# Designing a minibinder against Bipolaris kinesin light chain

The target is kinesin light chain from Bipolaris, possibly a single domain of it.

Target sequence: MQQTVHAAFDGWSEEYREWEKWALLSEHKGRCWESLGQHRLAETAHRKALLLSAEILGPEHLFALASMHNLALVLNNQKKYEEAKAMNQQTLAQYKKVLGTGHPSTLTSMHNLAWVLNSQGKCKEAEEVNWQTLVLREKVLGPKHPDTLTSISNLAWVLSSQRKYKEAEVMNRQTQALRENVLGPKHLDTLTSVYYLAYSLAQQHCIGEPLRLYQRASTGYNLILGEGHPTTLACC

Starting binder sequence: MSVEELVRQFMENNRAAREQFRQQATQAIAELRKAPPPDPEHPAELRSLVQNRQQTEQQFDLMDFAYESLLEQIREQEKK

Computed backbone of the complex, before any changes:
């Protein structure tokens, strides 16, 4: 696969451009296979894309890093948790090196590592990484940014996994209030926060409020289903 | 087809695929929770759908950023 004639720094050979196209096509194919639930084919395609992009563009090129990130997701979806964790840790180290700790892509990689740890049942480690991600997102993106709110919601879920329902409630109330302000009371994400808040309260044996919140979420989801088809809306 | 043209085509495919995915993910989540509250196992299923949506949106973002970086590199190399 290694070319005997490399492009000079001043230009690209026709053969070098073909290898770039193969890397791009393999990555696209991997994403398509994963969307179809074909995890093994997706893994093969992403590994090929990573190999080609690392060789042609360099191992620290953003395309190679994105391929590495996507490979780690596929490994986690196959429940290859130790390999997914190792790949996520390598990916995170490279994003930190290339883009710095505060860059949105680096924070995305941190978020994904926390998810892999939680998938393994390592709830305390997942909580620690989620806290670090949240602090950085608040600083870099602000407290109302959708990604910051996602970090709060994910941390609340990890707390729920540890049966820390009061702490999860506090975070779910914060997320619900902020999402209502930013996205509106009927937005899918707002309703999901309402549902998680209801769950947190129900697990603490609260009466009344969880039921009202569940009913609000259910009503909102039904409205989304009725409003989500443009043809239906146009007839009214 | 040039590498630049292919990258631009994948960026457009990425945009279209993201919109289709958002519609499908919204419907799946809403369908799951349109009924009255379930047992604890049901929250885990909702969480799985929500996490999948978050990860897929992040993939679109990372790929768009990677594509933009590649386009910039190609344009700089063509200028010599």
């Amino acid at each position: 696969m290694q070319q005997t004639v490399h492009a000079a720094f001043d230009g690209w050979s026709e053969e070098y451009r073909e290898w770039e196209k193969w890397a791009l096509l393999s990555e696209h194919k991997g994403r398509c296979w994963e969307s179809l639930g074909q995890h093994r084919l997706a893994e093969t395609a992403h590994r090929k894309a990573l190999l080609l992009s690392a060789e042609i563009l360099g191992p620290e090129h953003l395309f190679a890093l994105a391929s590495m990130h996507n490979l780690a997701l596929v490994l986690n979806n196959q429940k290859k948790y130790e390999e997914a964790k190792a790949m996520n840790q390598q990916t995170l180290a490279q994003y930190k090196k290339v883009l710095g700790t505060g860059h949105p892509s680096t924070l995305t990689s941190m978020h994904n590592l926390a998810w892999v740890l939680n998938s393994q049942g390592k709830c305390k480690e997942a909580e620690e990484v989620n806290w670090q991600t949240l602090v950085l997102r608040e600083k870099v993106l602000g407290p109302k940014h959708p990604d910051t709110l996602t970090s709060i919601s994910n941390l609340a879920w990890v707390l729920s996994s540890q049966r820390k329902y009061k702490e999860a409630e506090v975070m779910n109330r914060q997320t619900q209030a902020l999402r209502e302000n930013v996205l509106g009371p009927k937005h899918l994400d707002t309703l999901t926060s309402v549902y998680y808040l209801a769950y947190s309260l129900a697990q603490q044996h609260c009466i009344g409020e969880p039921l009202r919140l569940y009913q609000r979420a259910s009503t909102g989801y039904n409205l989304i289903l009725g409003e989500g088809h443009p043809t239906t809306l146009a007839c009214c | 087809m040039s590498v630049e043209e292919l990258v631009r085509q994948f960026m457009e495919n990425n945009r279209a695929a993201r919109e289709q995915f958002r519609q499908q993910a919204t419907q799946a989540i809403a369908e799951l929770r349109k009924a009255p509250p379930p047992d604890p196992e049901h929250p885990a299923e909702l969480r799985s759908l929500v996490q999948n949506r978050q990860q897929t949106e992040q993939q679109f973002d990372l790929m768009d950023f990677a594509y933009e970086s590649l386009l910039e590199q190609i344009r700089e190399q063509e200028k010599k």

Every structure and every effect on binding described here is a computed prediction, and none has been measured.

## Round 1: N14E/A17M

The starting design serves as the template, the running best on which substitutions are made. N14E/A17M alters its first helix, where Asn14 hydrogen-bonds to target Arg31 and Ala17 has no steady contact with the target.

The variant is predicted to bind much worse and is discarded. Glutamate might seem a natural partner for arginine, but the calculation finds no reliable placement for the binder, so contacts cannot explain the loss.

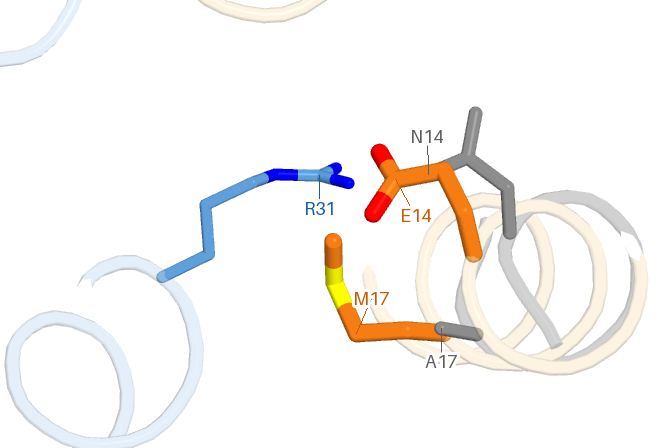
N14E/A17M, overlaid on the template's pose near target Arg31, with old side chains in gray, new ones in orange and target residues in blue. These views use one predicted model apiece and draw its polar contacts as dashes; the text follows the consensus of the predictions, so the two can differ.

## Round 2: N14E/F65E

N14E is now paired with F65E in the second helix, where binder Phe65 rests against target Leu62, Leu99 and His103.

Computed binding goes down sharply, again without a dependable pose, and the template stays. A carboxylate would be costly to bury among leucines, although N14E, common to both rounds so far, could equally be responsible.

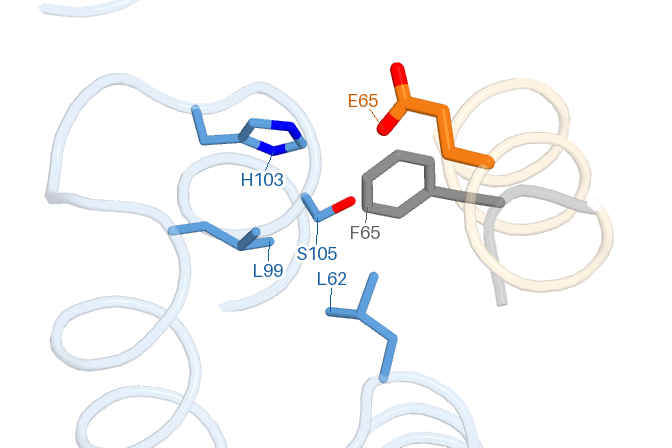
F65E, overlaid on the template's pose beside target Leu62, Leu99, His103 and Ser105.

## Round 3: P43F/Q55F

This round puts two phenylalanines into the second helix. Binder Pro43 lies against target Trp157 and Tyr199, while Gln55 touches target Leu73 and hydrogen-bonds to Asn112.

The pair is strongly disfavored by the calculation and is dropped. The binder docks differently, with Phe43 against target Thr192, Tyr195, Tyr196 and Tyr221, and Phe55 against Arg31. The shift suggests that the original arrangement cannot accommodate one or both rings.

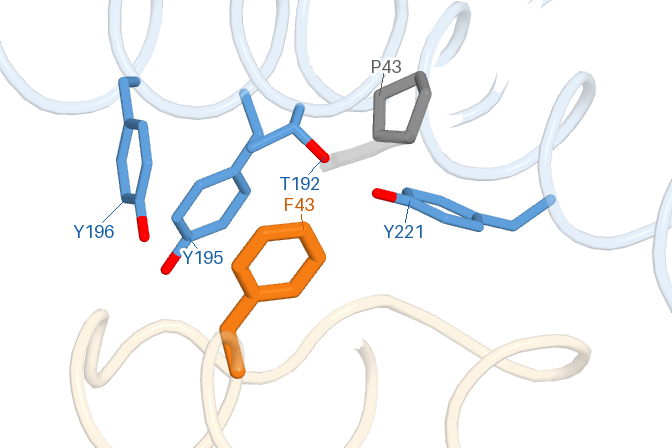
P43F, with the old binder overlaid on the new pose, near target Thr192, Tyr195, Tyr196 and Tyr221.

## Round 4: R47L/L70I

Binder Arg47 hydrogen-bonds to target Asn154 and lies along Trp157. Farther down the same helix, Leu70 meets target Leu24, Leu57 and His61.

R47L/L70I ranks far lower and is not kept. No trustworthy complex emerges, so any reason is tentative: leucine cannot supply the hydrogen bond at position 47, and β-branched isoleucine suits a helix less well than leucine does.

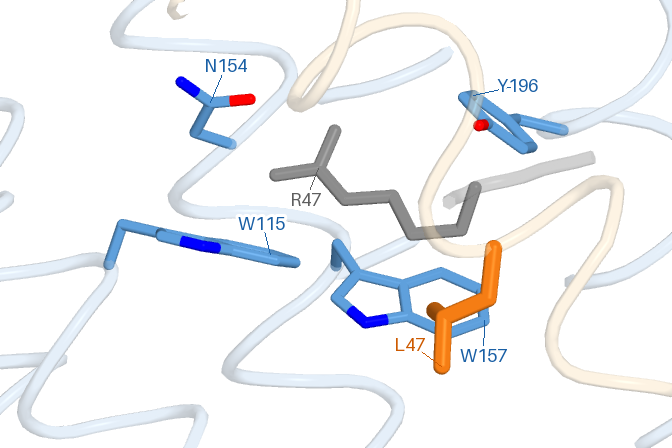
R47L, overlaid on the template's pose among target Trp115, Asn154, Trp157 and Tyr196.

## Round 5: L46W/Y67M

L46W enlarges a binder side chain that sits against target Tyr195 and Tyr196. Y67M replaces a ring that contacts target Leu24 and Phe63.

Together they are predicted to be very harmful, and the template is unchanged. The binder's position becomes uncertain. Tryptophan may crowd the tyrosines, or methionine may fill the space of Tyr67 poorly.

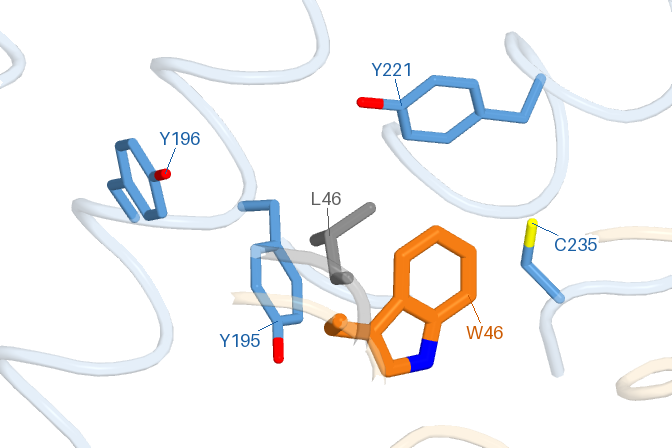
L46W with target Tyr195, Tyr196, Tyr221 and Cys235.

## Round 6: Q54L/F60V

In the second helix, binder Gln54 touches target Thr150 and hydrogen-bonds to Asn154, while Phe60 leans on target Arg31.

With Q54L/F60V, computed binding falls steeply and no convincing pose remains, so both are set aside. Leucine could leave the target's amide without a partner, and valine offers less surface and lower helix propensity than phenylalanine. The round cannot separate these possibilities.

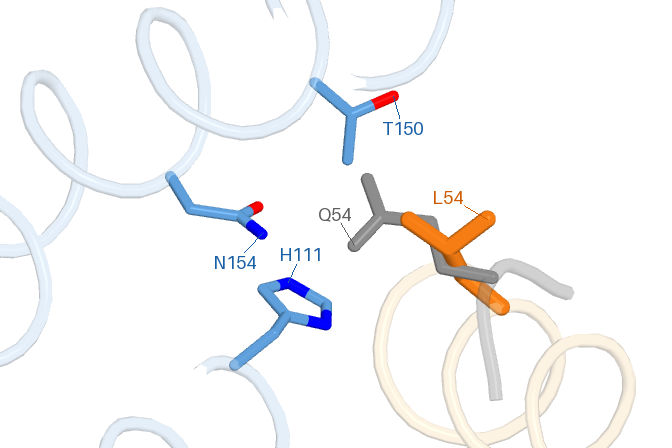
Q54L, overlaid on the template's pose near target His111, Thr150 and Asn154.

## Round 7: P43M/R47H

P43M/R47H changes two binder positions a helical turn apart. Both old residues touch target Trp157, with Pro43 also meeting Tyr199 and Arg47 hydrogen-bonding to Asn154.

The variant is predicted to bind better and becomes the template. Met43 keeps the proline's partners and adds target Tyr195 and Tyr196. His47 lies against target Trp115 and Trp157 and hydrogen-bonds to Tyr196. Nearby, binder His42 gains a hydrogen bond to target Tyr195, and binder Pro38 reaches Tyr214.

Flexible methionine may fit this aromatic cluster more easily than the phenylalanine of round 3, while histidine offers a ring and the hydrogen bonding that leucine lacked in round 4. The credit belongs to the pair.

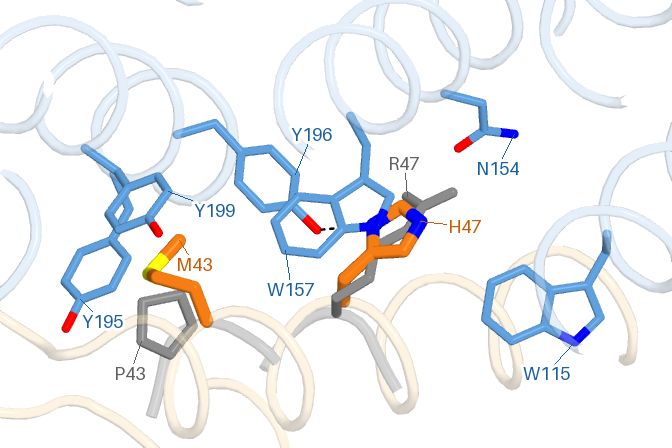
P43M/R47H among target Trp115, Asn154, Trp157, Tyr195, Tyr196 and Tyr199.

## Round 8: L6M/F10L

Near the binder's N-terminus, Leu6 contacts target Lys21 and Leu24, and Phe10 covers target Leu24, Leu25 and His28.

L6M/F10L is predicted to be harmless but brings no gain, so the template stands. Leu10 gives up target Leu25, and Met6 picks it up. The patch seems to accept different nonpolar shapes provided it remains covered.

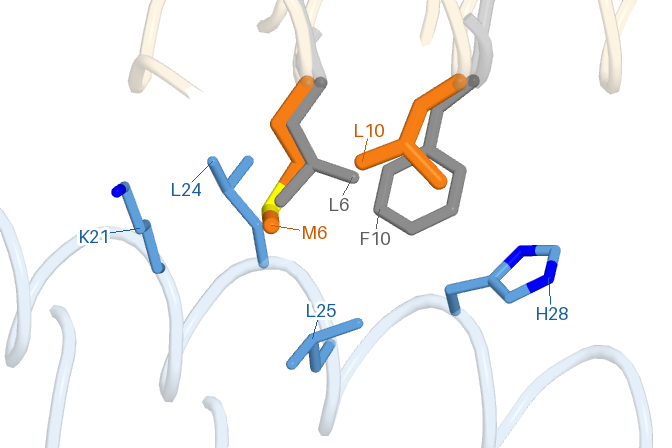
L6M/F10L beside target Lys21, Leu24, Leu25 and His28.

## Round 9: Q20F/Q51R

Binder Gln20, in the first helix, has no lasting target contact. Gln51, in the second, now hydrogen-bonds to target His111 and Asn154 and rests on Trp115.

Q20F/Q51R ranks lower and is not carried forward. Phe20 finds no steady partner, while Arg51 retains Trp115 but loses the hydrogen bonds. That loss is the likelier cause: glutamine's amide can both donate and accept, whereas arginine is longer and only donates.

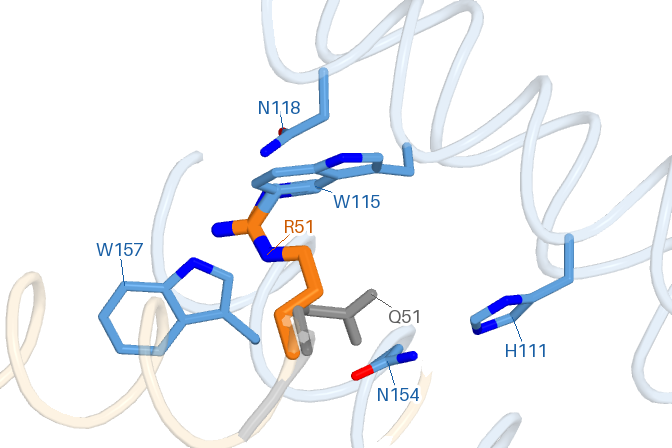
Q51R with target His111, Trp115, Asn118, Asn154 and Trp157.

## Round 10: Q20I/I74V

Q20I/I74V addresses the edges of the interface, where binder Gln20 has no regular partner and Ile74 only grazes target Arg17.

Computed binding is essentially unchanged, and the template is retained. Ile20 stays unengaged, and Val74 brushes target Arg17 and Glu20. This tolerance of a nonpolar residue at position 20 adds to the suspicion on Q51R in the previous round.

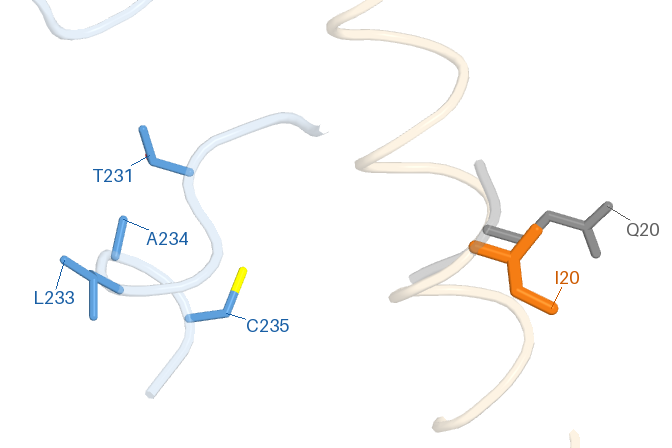
Q20I near target Thr231, Leu233, Ala234 and Cys235.

## Round 11: Q51I/F60N

Q51I replaces the binder glutamine that bonds to target His111 and Asn154 beside Trp115. F60N replaces the ring lying against target Arg31.

The combination is predicted to be harmful and is rejected. Asn60 makes a hydrogen bond to Arg31, but Ile51 keeps only the Trp115 contact. Two very different replacements at position 51 have now lost the same bonds in lower-ranking variants, which points to a need for the amide, though neither was tested alone.

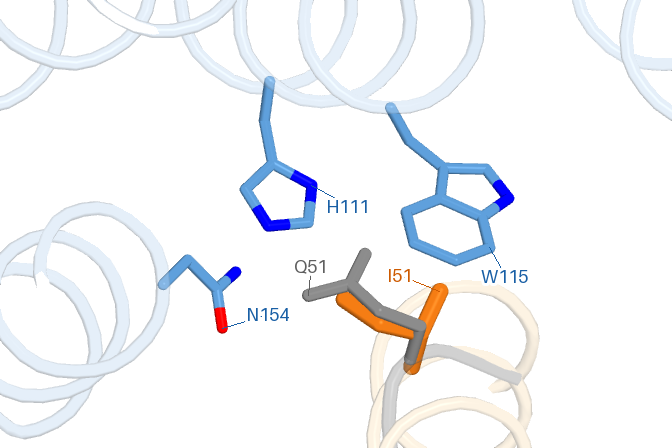
Q51I with target His111, Trp115 and Asn154.

## Round 12: P38F/L70Q

Binder Pro38, in the loop between the helices, touches target Tyr195 and Tyr214. Leu70 sits against target Leu24, Leu57 and His61.

P38F/L70Q ranks about level with the template and does not replace it. Phe38 spreads over target Ala198, Tyr199, Ala202, Pro210 and Tyr214, with a backbone hydrogen bond to Gln203. Gln70 leaves the leucines, keeps His61 and hydrogen-bonds to target Glu20. Gains and losses may cancel, but leucine does not appear indispensable at position 70.

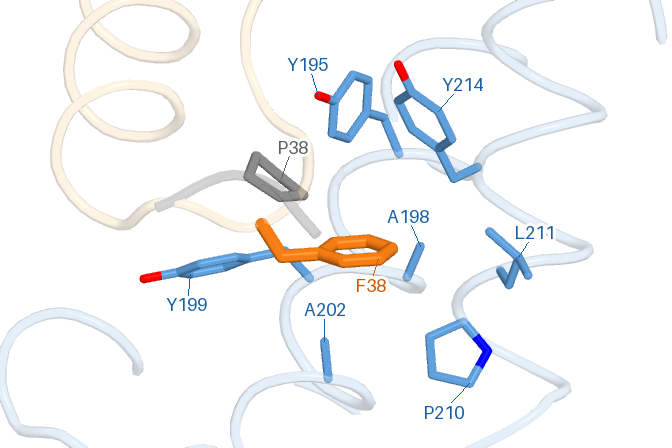
P38F among target Tyr195, Ala198, Tyr199, Ala202, Pro210 and Tyr214.

## Round 13: F21R/R33L

Both substitutions fall in the first helix. Binder Phe21 makes no consistent target contact, while Arg33 lies on target Tyr221 and hydrogen-bonds to Asn222.

Computed binding goes up, and F21R/R33L joins the template. Leu33 settles against target Leu191 and Tyr195, the backbone of binder Leu32 gains a hydrogen bond to that tyrosine, and Arg21 only skims target Ser35. Leucine plausibly suits this nonpolar surface better than a charged group does. Arginine may also help by replacing an unengaged ring, and the two effects are not isolated.

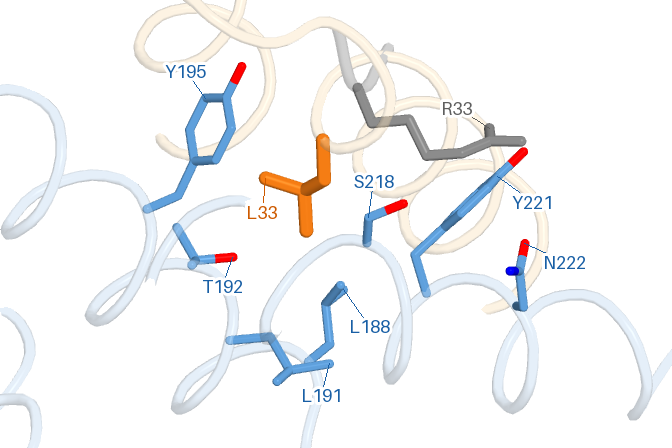
R33L among target Leu188, Leu191, Thr192, Tyr195, Tyr221 and Asn222.

## Round 14: Q59A/M63T

Q59A/M63T shortens two side chains in the second helix. Binder Gln59 touches target Arg31 and hydrogen-bonds to Asn70, and Met63 contacts target Glu27, Arg31 and Phe63.

The change is predicted to be neutral and is not adopted. Ala59 makes only glancing contacts, but Thr63 takes over the hydrogen bond to target Asn70. This handover may explain why the lost packing costs so little.

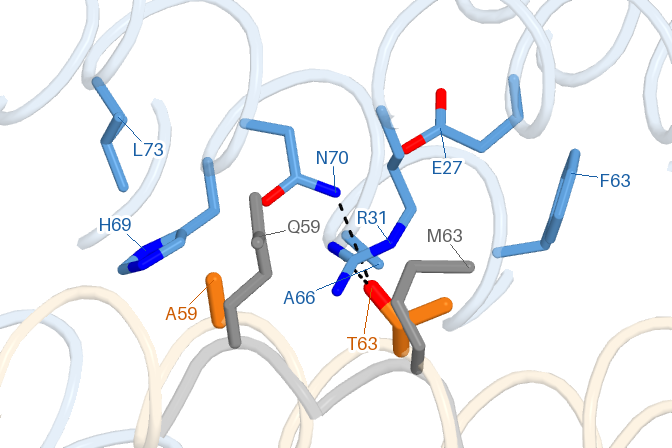
Q59A/M63T near target Glu27, Arg31, Phe63, His69, Asn70 and Leu73.

## Round 15: P38F/I74Y

P38F returns, this time with I74Y. In the current template, Pro38 meets target Tyr195, Tyr199 and Tyr214, and Ile74 has only a faint contact with target Arg17.

The calculation favors neither variant nor template, so the template stays. Phe38 reaches target Ala202, Pro210, Leu211 and Tyr214 and again bonds through its backbone to Gln203. Tyr74 lies against target Arg17 and hydrogen-bonds to Glu20. These peripheral contacts may simply offset those given up, including proline's with Tyr195.

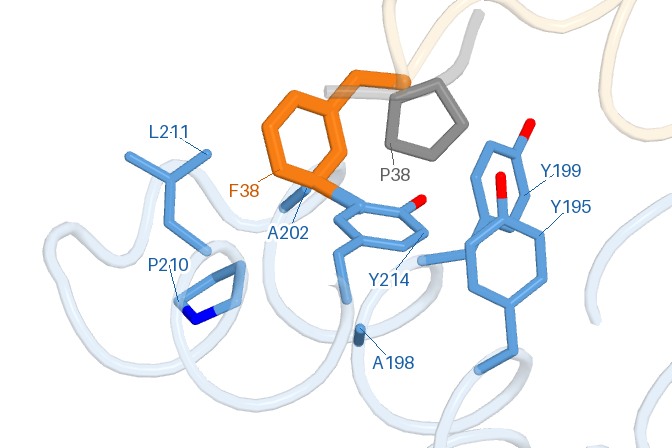
P38F with target Tyr195, Tyr199, Ala202, Pro210, Leu211 and Tyr214.

## Round 16: A35L/V50L

The backbone of binder Ala35, in the loop, hydrogen-bonds to target Tyr195. Val50, in the second helix, barely reaches target Thr192 and Tyr196.

A35L/V50L leaves computed binding about where it was and is not retained. Leu50 packs more fully against both partners, but Tyr195 loses its hydrogen bonds to the binder backbone at positions 32 and 35. Better filling in one place probably balances weaker bonding in the other.

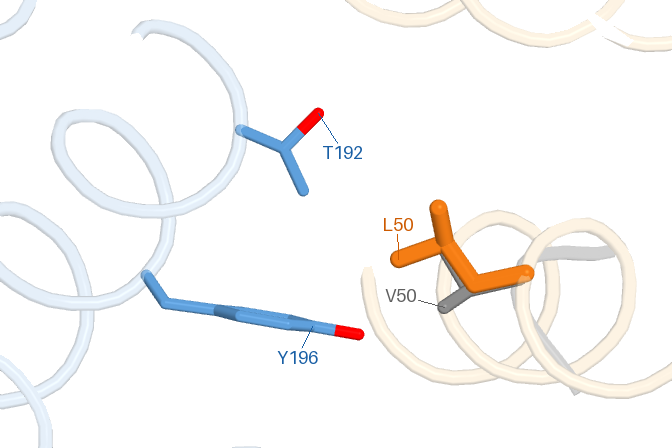
V50L beside target Thr192 and Tyr196.

## Round 17: L6K/P38F

L6K places a charge where binder Leu6 covers target Lys21, Leu24 and Leu25. P38F again replaces the loop proline that touches target Tyr195, Tyr199 and Tyr214.

This variant is predicted to bind worse and is discarded. Lys6 holds no steady contact, while Phe38 sits much as in round 12. Since P38F appeared in two neutral variants and methionine was tolerated at position 6, lysine is the probable cause. It gives up nonpolar packing and may be repelled by target Lys21.

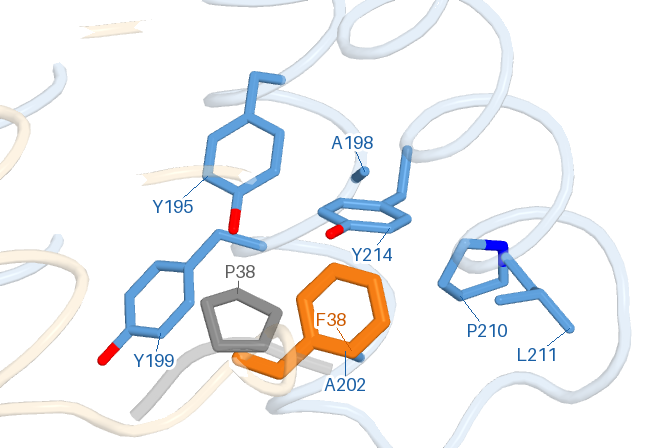
P38F near target Tyr195, Ala198, Tyr199, Ala202, Pro210 and Tyr214.

## The resulting design

The best design is the template from round 13, carrying F21R/R33L/P43M/R47H. It ranks far higher than the starting binder, and its interface is predicted with confidence.

Final binder sequence: MSVEELVRQFMENNRAAREQRRQQATQAIAELLKAPPPDPEHMAELHSLVQNRQQTEQQFDLMDFAYESLLEQIREQEKK

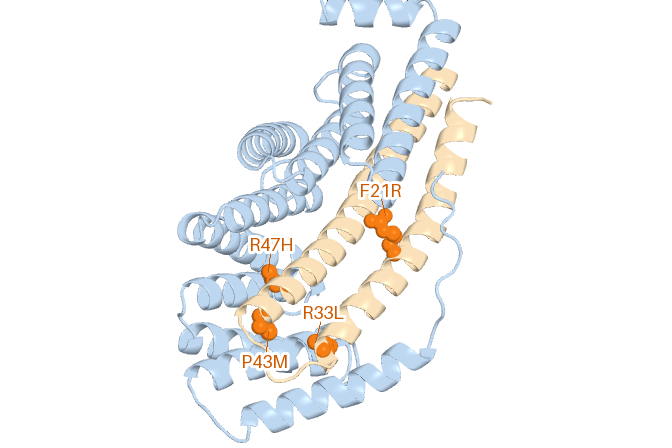
The whole final complex, with the target in pale blue, the binder in pale orange and side chains that differ from the start as orange spheres.

## What this target wants from a binder

The predictions favor close packing around target Trp157, Leu191, Tyr195, Tyr196 and Tyr199, a region involved in both improvements. Leucine at binder positions 33 and 46, flexible methionine at 43 and hydrogen-bonding histidine at 47 suit it. Variants with a large ring at 43 or 46 fare much worse, though always alongside another substitution.

In the middle of the interface, the calculation prefers polar partners: binder Gln51 for target His111 and Asn154, and a hydrogen bond to target Asn70 from position 59 or 63. Binder Asn14 and Gln54 are also best kept, on weaker evidence.

The target patches around Leu24 and Leu25, and around Leu62 and Leu99, favor nonpolar cover from binder positions 6, 10 and 65. Exact shape seems flexible at 6 and 10, but charged residues at 6 or 65 accompany predicted losses. Added bulk at 38, 50 or 74 makes new contacts without a computed gain in the pairs tried. The predictions therefore favor keeping charge off the leucine patches and preserving the central hydrogen bonds over simply enlarging the interface.